# Exploring a minibinder for glutamyl-tRNA amidotransferase

The target is a bacterial glutamyl-tRNA amidotransferase, possibly a single domain of it.

Target sequence: MMLHDTIKKELPEAMKARDTERLRAVRNLLAALTNEAVAKGKKPQEILTDEEVIIVVKRLSKQRKDSIAQFQDAGRTDLVVGEETELSYLQKYLPEEMNEEGVRAIIQAKKTELGISDTSGTGALMAGVMKELKGKADGGMIKKIVDEILG

Starting binder: MSIEESFEDAMREFRRVMRRLARKLESGDFNYNREFEILMDAAERFLDEFLDIEDEELEKEFEKFLKFLEDFLVGDPDELLEAIEDFLDDE

The two are predicted to dock like this:
């Protein structure tokens, strides 16, 4: 079963369980998925691929993390809890993130494949690994490791 | 307000939302996300009010709503008007 279908089924299940926090999180996610489908020229009820769903979930997760940081900086810990709850529901749909060791191994393999040996190749290495690591690891971590390997 | 009056008010609200949706479908002024948000606002208000109440009639109406929600989410838009009529007629 595709992720989009699974998420759609979570809505009546959350209602049946009377789980209002889960309901609101799934409602917000479904609305975002519909907006994404329409933005791509699809019908509103059309099912996105798992890859497309993961991109949307990651975007929403980043928005929640940004809000958490802003509320913490403002001393609004009362608002942080709601954002953390929504974030936890979103994270259930994300693949497990690669750890630093795994990312480093992929970057090293790509470096060898492309024959890159010094910092003049940083851009080419970044471009090469992003095709494989997009959606699996933080871009800042990827850049950090590329710099470490070539420097 | 008594639980019976609150329940009747909530069911009246669901019926109003369903009749509105039917009019939007018939007129061609149908926007899926707008109607989804209106539907979910009504559903969340219902759940907030009746979260801890267990009642056989309440659960029967709730299951009818859940069936409609499934039809709205995965069903053919051309069949949605029939699903609304089934909800409204199933008193």
């Amino acid at each position: 079963m595709m992720l989009h279908d699974t998420i759609k089924k979570e809505l009546p299940e959350a209602m049946k369980a009377r789980d209002t926090e889960r309901l609101r999180a799934v409602r917000n996610l479904l609305a975002a998925l519909t907006n994404e489908a329409v933005a791509k020229g699809k019908k509103p009820q059309e099912i996105l691929t798992d890859e497309e769903v993961i991109i949307v979930v990651k975007r929403l997760s980043k928005q929640r993390k940004d809000s958490i940081a802003q509320f913490q900086d403002a001393g609004r810990t009362d608002l942080v809890v709601g954002e953390e709850t929504e974030l936890s529901y979103l994270q259930k749909y994300l693949p497990e993130e690669m750890n630093e060791e795994g990312v480093r191994a992929i970057i090293q393999a790509k470096k060898t494949e492309l024959g890159i040996s010094d910092t003049s190749g940083t851009g080419a290495l970044m471009a090469g690994v992003m095709k494989e690591l997009k959606g699996k690891a933080d871009g800042g971590m990827i850049k950090k490791i590329v710099d470490e390997i070539l420097g | 307000m008594s639980i019976e009056e609150s329940f009747e008010d909530a069911m009246r609200e669901f019926r109003r939302v369903m009749r509105r949706l039917a009019r939007k479908l018939e007129s061609g002024d149908f926007n899926y996300n707008r109607e989804f948000e209106i539907l979910m606002d009504a559903a969340e208000r219902f759940l907030d009010e009746f979260l801890d109440i267990e009642d056989e009639e309440l659960e029967k109406e709730f299951e009818k709503f859940l069936k409609f929600l499934e039809d709205f989410l995965v069903g053919d838009p051309d069949e949605l008007l029939e699903a609304i009529e089934d909800f409204l007629d199933d008193e």

All structures and outcomes here are computed predictions, and none has been tested experimentally.

## 1. Glu37→Gln + Leu47→Ile

Is this variant predicted to be a stronger or a weaker binder than the template, the best design so far?

A much weaker one. In the starting binder's second helix, Glu37 forms a salt bridge with target Arg27, and Leu47 rests against target Met15. The variant has no reliable placement on the target. Glutamine removes the charge, while isoleucine branches close to the backbone and suits helices less well, so either could be responsible.

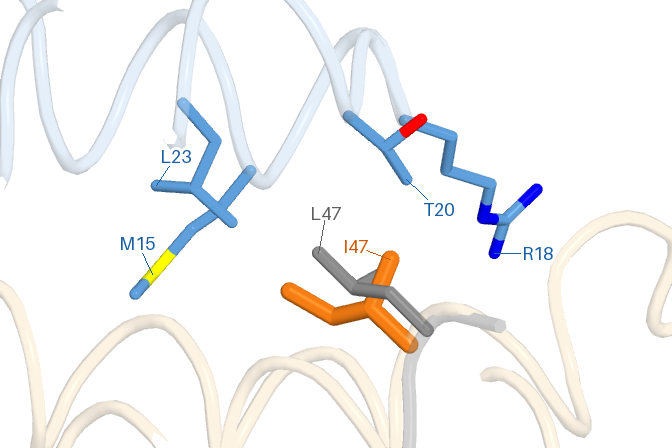
Leu47→Ile near target Met15, Arg18, Thr20 and Leu23, with the old side chain gray, the new one orange and target residues blue. The close-ups each come from a single predicted structure, whose polar contacts are dashed; the text counts only contacts that most of the models share.

## 2. Asp48→Glu + Glu59→Asp + Glu70→Arg

Do these mutations hurt or help predicted binding?

They help. Position 48 in helix 2 keeps its salt bridge with target Arg24, and position 59 in helix 3 keeps its own with target Arg18, as both change length but stay acidic. Arg70 lies against target Pro12, just as glutamate did. These largely unchanged contacts do not explain the gain. All three mutations enter the template.

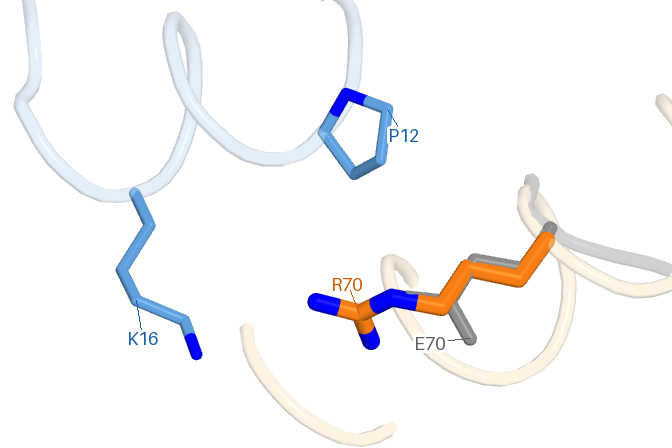
Glu70→Arg, shown with target Pro12 and Lys16.

## 3. Ala43→Pro + Glu63→Arg

What happens to modelled binding with this pair?

It gets far weaker, and the bound arrangement becomes uncertain. Ala43 meets target Met15 from the middle of helix 2, where proline would break the backbone hydrogen bonding and probably bend the helix. Glu63 in helix 3 only grazes target Lys16, but arginine there could add repulsion. The template stays.

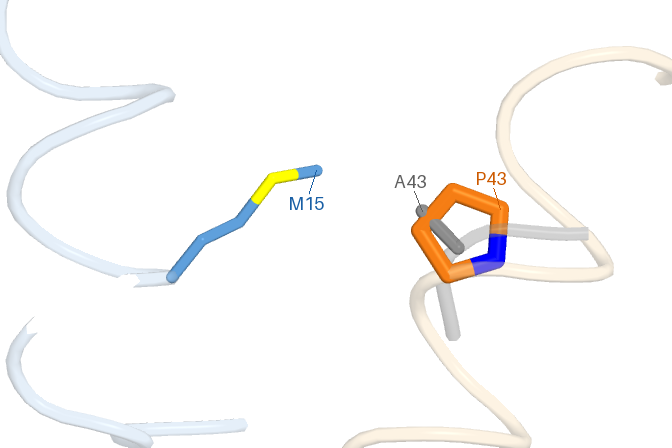
Ala43→Pro, shown with target Met15.

## 4. Glu37→Ser + Leu58→Phe + Phe62→Gln

How does this variant compare with the template?

It is predicted to underperform by a wide margin, with no dependable binding position. Serine cannot reproduce Glu37's salt bridge with target Arg27. In helix 3, polar glutamine replaces the ring that covered target Met15, and Leu58, which hardly reached target Arg18, becomes bulkier. Losing charge pairing and hydrophobic cover together is a plausible cause.

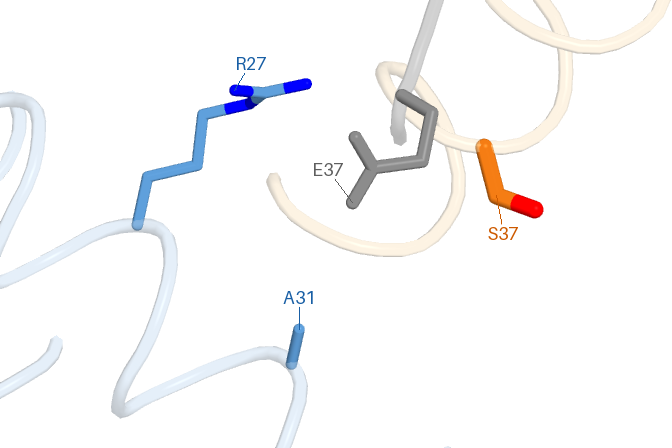
Glu37→Ser, shown with target Arg27 and Ala31.

## 5. Phe36→Tyr + Phe50→Tyr + Leu73→Thr

Is this variant predicted to bind more strongly?

No, it appears to bind far more weakly, and its position on the target is unresolved. In the template, Phe36 nestles against target Leu11, Arg27 and Leu30, and Leu73 in helix 3 also touches target Leu11. Added hydroxyl groups may be unwelcome on this greasy patch. Phe50, at the end of helix 2, uses its backbone to bond with target Arg18, so the effect of altering its ring is less clear.

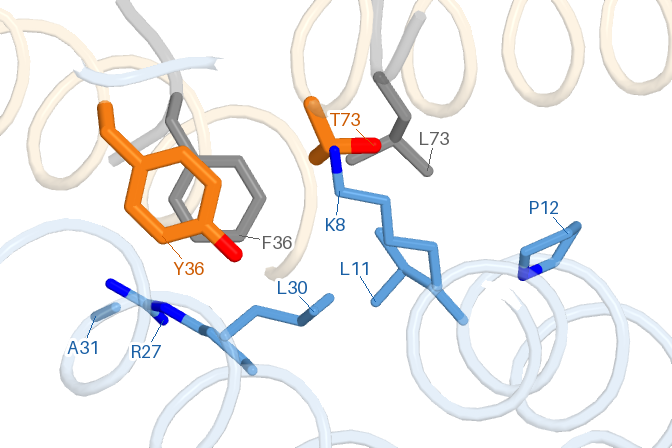
Leu73→Thr and Phe36→Tyr, shown with target Lys8, Leu11, Pro12, Arg27, Leu30 and Ala31.

## 6. Asn33→Met + Leu51→Lys + Arg70→Glu

Which better describes this variant, a stronger predicted binder or a weaker one?

A far weaker one. Met33 in helix 2 keeps the contact with target Thr34 and adds target Pro44, while the restored Glu70 gains a salt bridge with target Lys16. However, loop residue 51 gives up its backbone hydrogen bond to target Arg18 and now scarcely touches it. Phe36 also loses target Arg27 and Leu30, and Met40 loses target Met15. The new salt bridge seemingly cannot offset this looser packing.

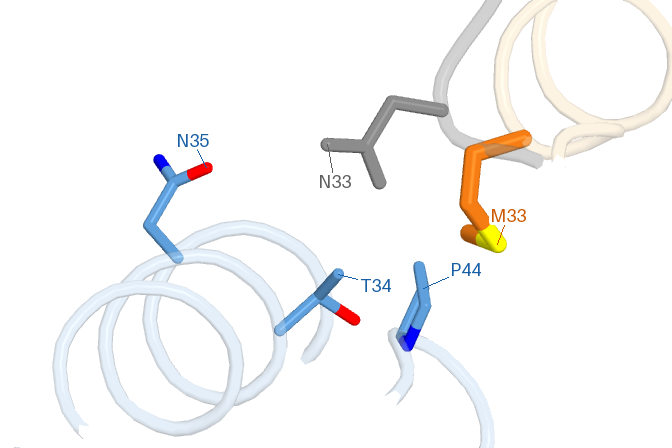
Asn33→Met, shown with target Thr34, Asn35 and Pro44.

## 7. Phe36→Glu + Asp59→Tyr

Does this pair help or hurt binding in the prediction?

It hurts badly, leaving no credible model of the complex. Glutamate puts a charge where Phe36 covered target Leu11 and Leu30, and tyrosine removes the charge that paired Asp59 with target Arg18. Both look chemically mismatched, although their effects cannot be separated.

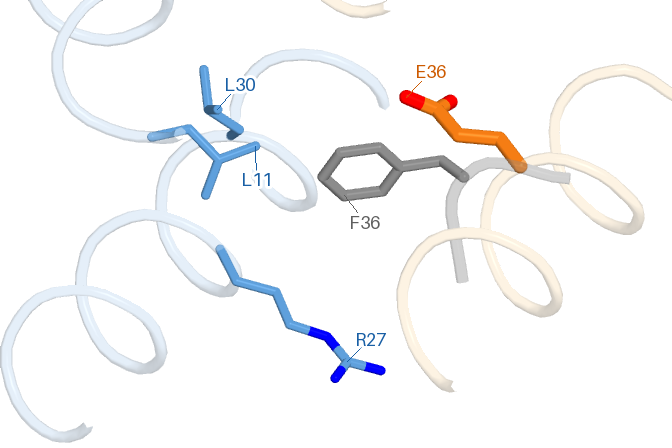
Phe36→Glu, with the variant laid onto the earlier design's pose beside target Leu11, Arg27 and Leu30.

## 8. Phe72→Tyr + Phe87→Trp

What becomes of predicted binding after these aromatic swaps?

It drops sharply. Neither position 72 in helix 3 nor position 87 in helix 4 has lasting contact with the target, before or after. Yet Met40 loses target Met15, and Phe50 loses its backbone hydrogen bond to target Arg18. The larger rings may disturb the binder's own packing and so shift its binding face.

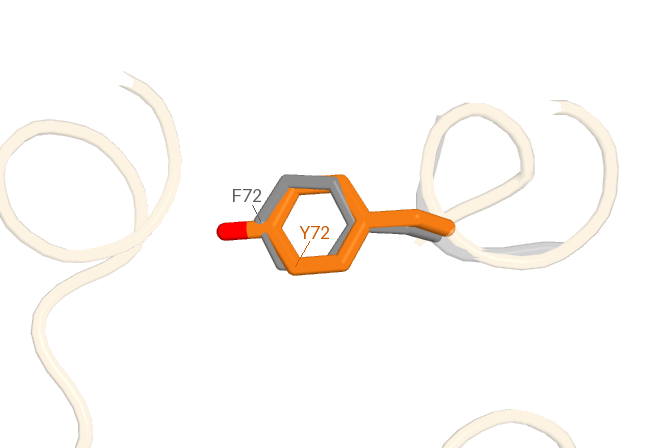
Phe72→Tyr, with no target residue near enough to be drawn.

## 9. Tyr32→Trp + Glu48→Tyr + Leu73→Tyr

How does this variant measure up against the template?

It is expected to fall far short. Trp32 in helix 2 adds target Gln45 to the existing contacts with target Thr34 and Pro44, and Tyr73 spreads from target Leu11 onto Lys8 and Leu30. But Tyr48 trades the salt bridge with target Arg24 for contact with target Thr20. Target Arg18 also loses its bonds to binder Phe50, Ile53 and Asp59, pairing with Asp52 instead. The extra aromatic contact apparently fails to repay those polar losses.

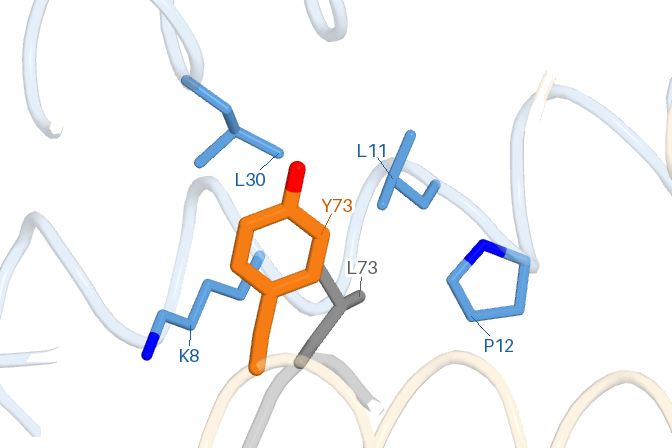
Leu73→Tyr, shown with target Lys8, Leu11, Pro12 and Leu30.

## 10. Leu51→Lys + Leu66→Thr

Does the prediction show stronger binding for this variant?

Yes, it appears to bind more strongly. Lys51 still lies along target Arg18, though without the backbone hydrogen bond. The smaller Thr66 in helix 3 keeps target Pro12 and Met15 but releases Lys16. Elsewhere, Leu73 gains target Leu30, while Met40 and Leu47 lose target Met15.

The binder may be seated a little differently, but the contacts offer no clear explanation. Lys51 also appeared in the much weaker variant 6, so it is no guarantee of improvement. Both mutations join the template.

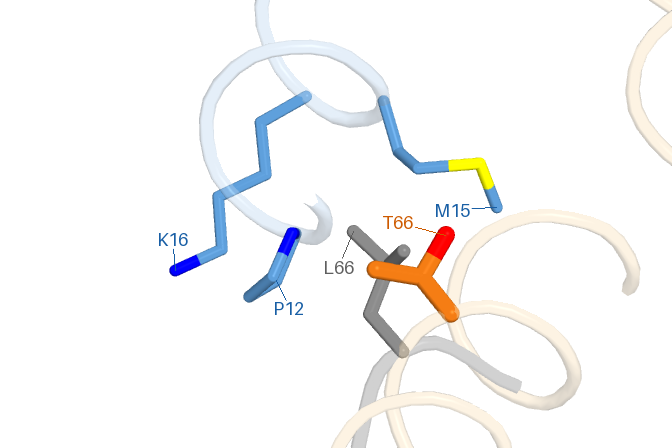
Leu66→Thr, shown with target Pro12, Met15 and Lys16.

## 11. Met1→Pro + Asn33→Met + Leu73→Met

Is this a stronger or a weaker binder than the updated template in the model?

A weaker one. Position 1 stays clear of the interface. Asn33 hydrogen-bonds to target Asn35 and the backbone of target Ala31, whereas methionine only leans on target Thr34 and Pro44. Met73 keeps target Leu11 but exchanges Leu30 for closer contact with Lys8, and Tyr32 loses target Thr34 and Pro44. This end of the interface seems less well anchored, despite Leu47 gaining target Met15 and Leu23.

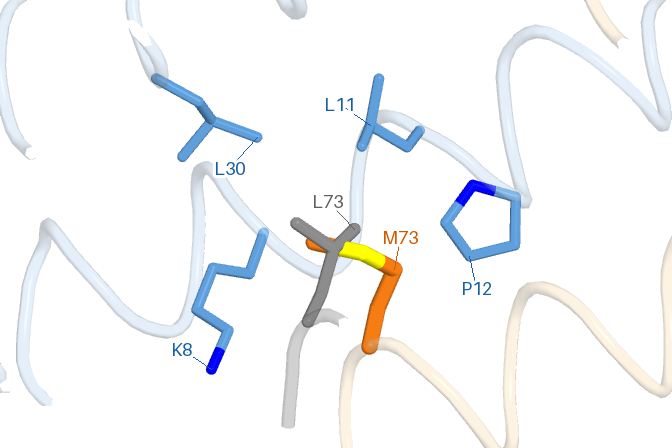
Leu73→Met, shown with target Lys8, Leu11, Pro12 and Leu30.

## 12. Ile53→Val + Leu73→Met

Is computed binding helped or hurt by this pair?

It is hurt severely. Loop residue 53 only brushes target Arg18 in either form. Met73 again gives up target Leu30, Tyr32 again loses target Thr34 and Pro44, and Asn33 loses its hydrogen bond to target Ala31. The repeated pattern suggests that methionine at 73 unsettles this region, though it is never tested alone.

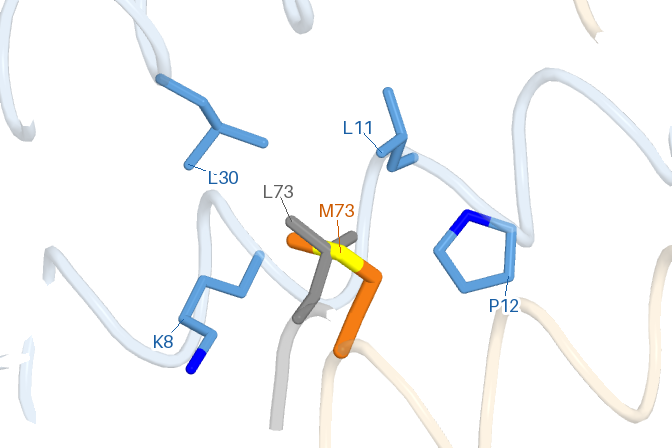
Leu73→Met in this variant, shown with target Lys8, Leu11, Pro12 and Leu30.

## 13. Leu47→Phe + Lys51→Glu + Ile53→Glu

What happens to predicted binding if we make these three mutations?

It becomes much weaker. Phe47 extends beyond target Arg18 to reach Met15 and Leu23, and Glu53 gains a backbone hydrogen bond to target Arg18. Glu51, however, barely reaches that arginine, and neither new acid forms a salt bridge with it. The contacts do not account for so large a decline, although crowding negative charge into an already acidic loop could contribute.

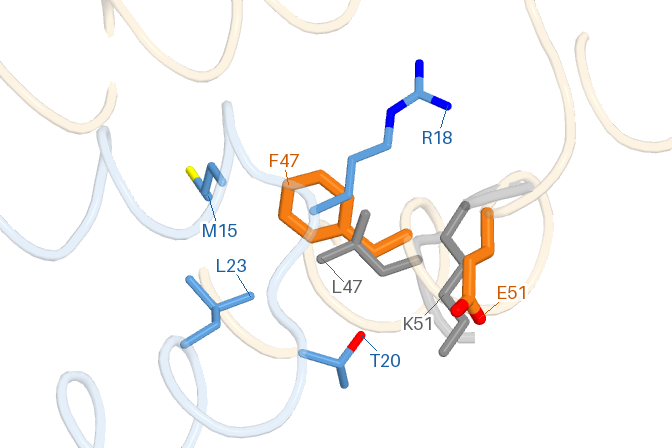
Leu47→Phe and Lys51→Glu, shown with target Met15, Arg18, Thr20 and Leu23.

## 14. Asp41→Leu + Lys51→Tyr

How does this pair fare relative to the template?

It is predicted to do far worse, and no convincing bound structure emerges. Asp41 in helix 2 belongs to the acidic cluster around target Arg27, and leucine cannot keep its salt bridge. Tyrosine also puts a rigid ring where flexible Lys51 lay along target Arg18. The lost charge is a reasonable suspect, echoing the variants that altered Glu37.

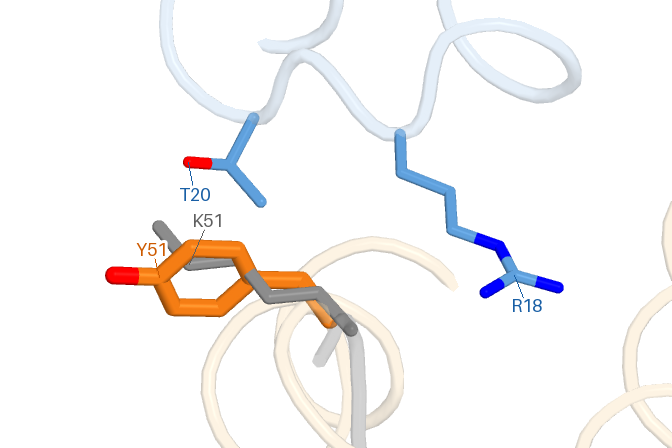
Lys51→Tyr, shown with target Arg18 and Thr20.

## 15. Asn33→Asp + Phe50→Val

Is tighter binding predicted for this variant?

No, it appears to bind more weakly. Aspartate resembles asparagine in shape but lacks its side-chain hydrogen-bond donor, and the bonds to target Ala31 and Asn35 disappear. Val50 loses the backbone hydrogen bond to target Arg18, while Thr66 and Leu69 slip off target Met15. A new hydrogen bond from Glu48 to target Thr20 does not seem to compensate.

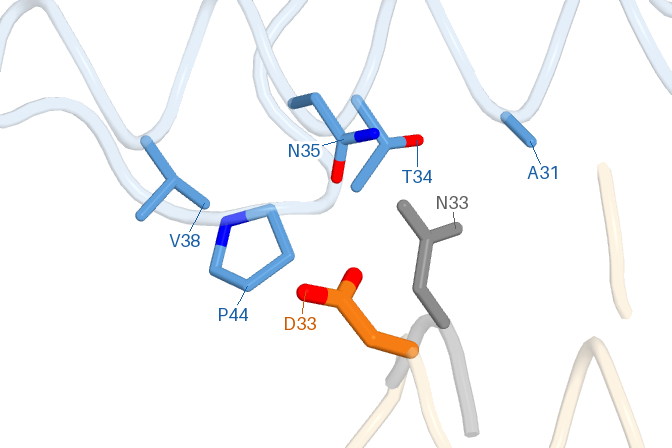
Asn33→Asp, shown with target Ala31, Thr34, Asn35, Val38 and Pro44.

## 16. Phe62→Tyr + Leu73→Asp + Pro77→Gln

Would this variant be expected to bind more strongly or more weakly?

Far more weakly, with no trustworthy position on the target. Aspartate brings a charge to the spot where Leu73 met target Leu11 and Leu30, which is probably costly. Tyrosine adds a hydroxyl to the ring touching target Met15, and glutamine may loosen the loop where Pro77 met target Gln45.

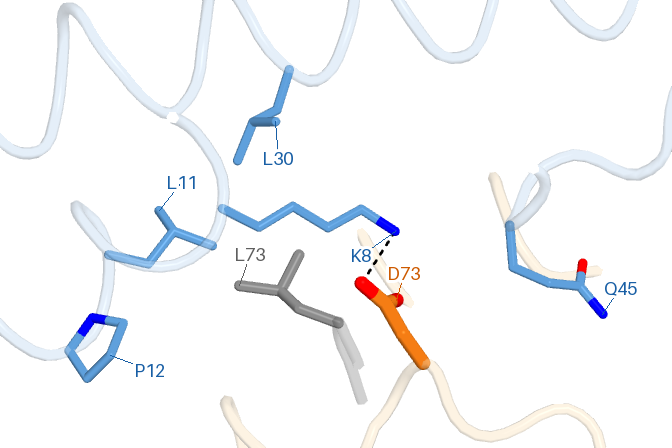
Leu73→Asp, shown with target Lys8, Leu11, Pro12, Leu30 and Gln45.

## What does this target want from a binder?

The best predicted design is variant 10, which differs from the start by Asp48→Glu + Leu51→Lys + Glu59→Asp + Leu66→Thr + Glu70→Arg.

Final binder: MSIEESFEDAMREFRRVMRRLARKLESGDFNYNREFEILMDAAERFLEEFKDIEDEELDKEFEKFTKFLRDFLVGDPDELLEAIEDFLDDE

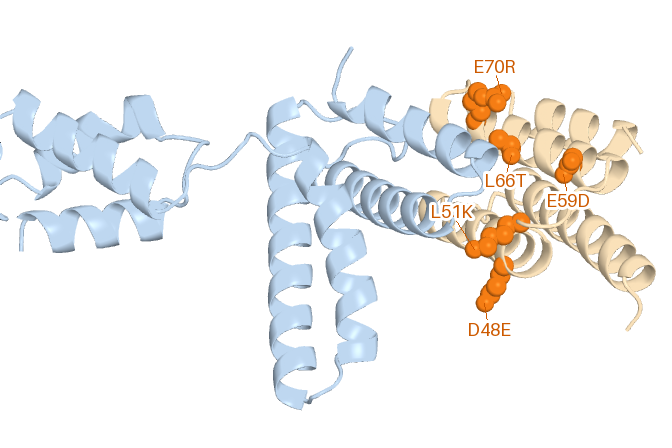
The whole final complex, with the target pale blue, the binder pale orange and side chains that differ from the start as orange spheres.

Every variant combines mutations, so lessons about single positions are inferences. The predictions favor a hydrophobic center, with binder Phe36, Met40 and Leu73 covering target Leu11, Leu23 and Leu30. Phe62 and Leu69 cover target Met15, and the smaller Thr66 fits against it and target Pro12.

Around that center, they favor acids facing the target's arginines: Glu37, Asp41 and Glu44 for Arg27, Glu44 also for Arg24, and Asp59 for Arg18. The backbone of Phe50 helps hold target Arg18, with Leu47 and Lys51 alongside. At the other end, the preferred arrangement has Asn33 hydrogen-bonding to target Ala31 and Asn35, Tyr32 against target Thr34 and Pro44, and the backbone of Leu73 bonded to target Lys8.

The predictions argue against removing those acids, making positions 36, 62 or 73 polar, putting proline within helix 2, or enlarging the binder's rings at 72 and 87. Every variant that replaces Asn33 or Leu73 is predicted to bind less well, and added contacts elsewhere do not make up the difference.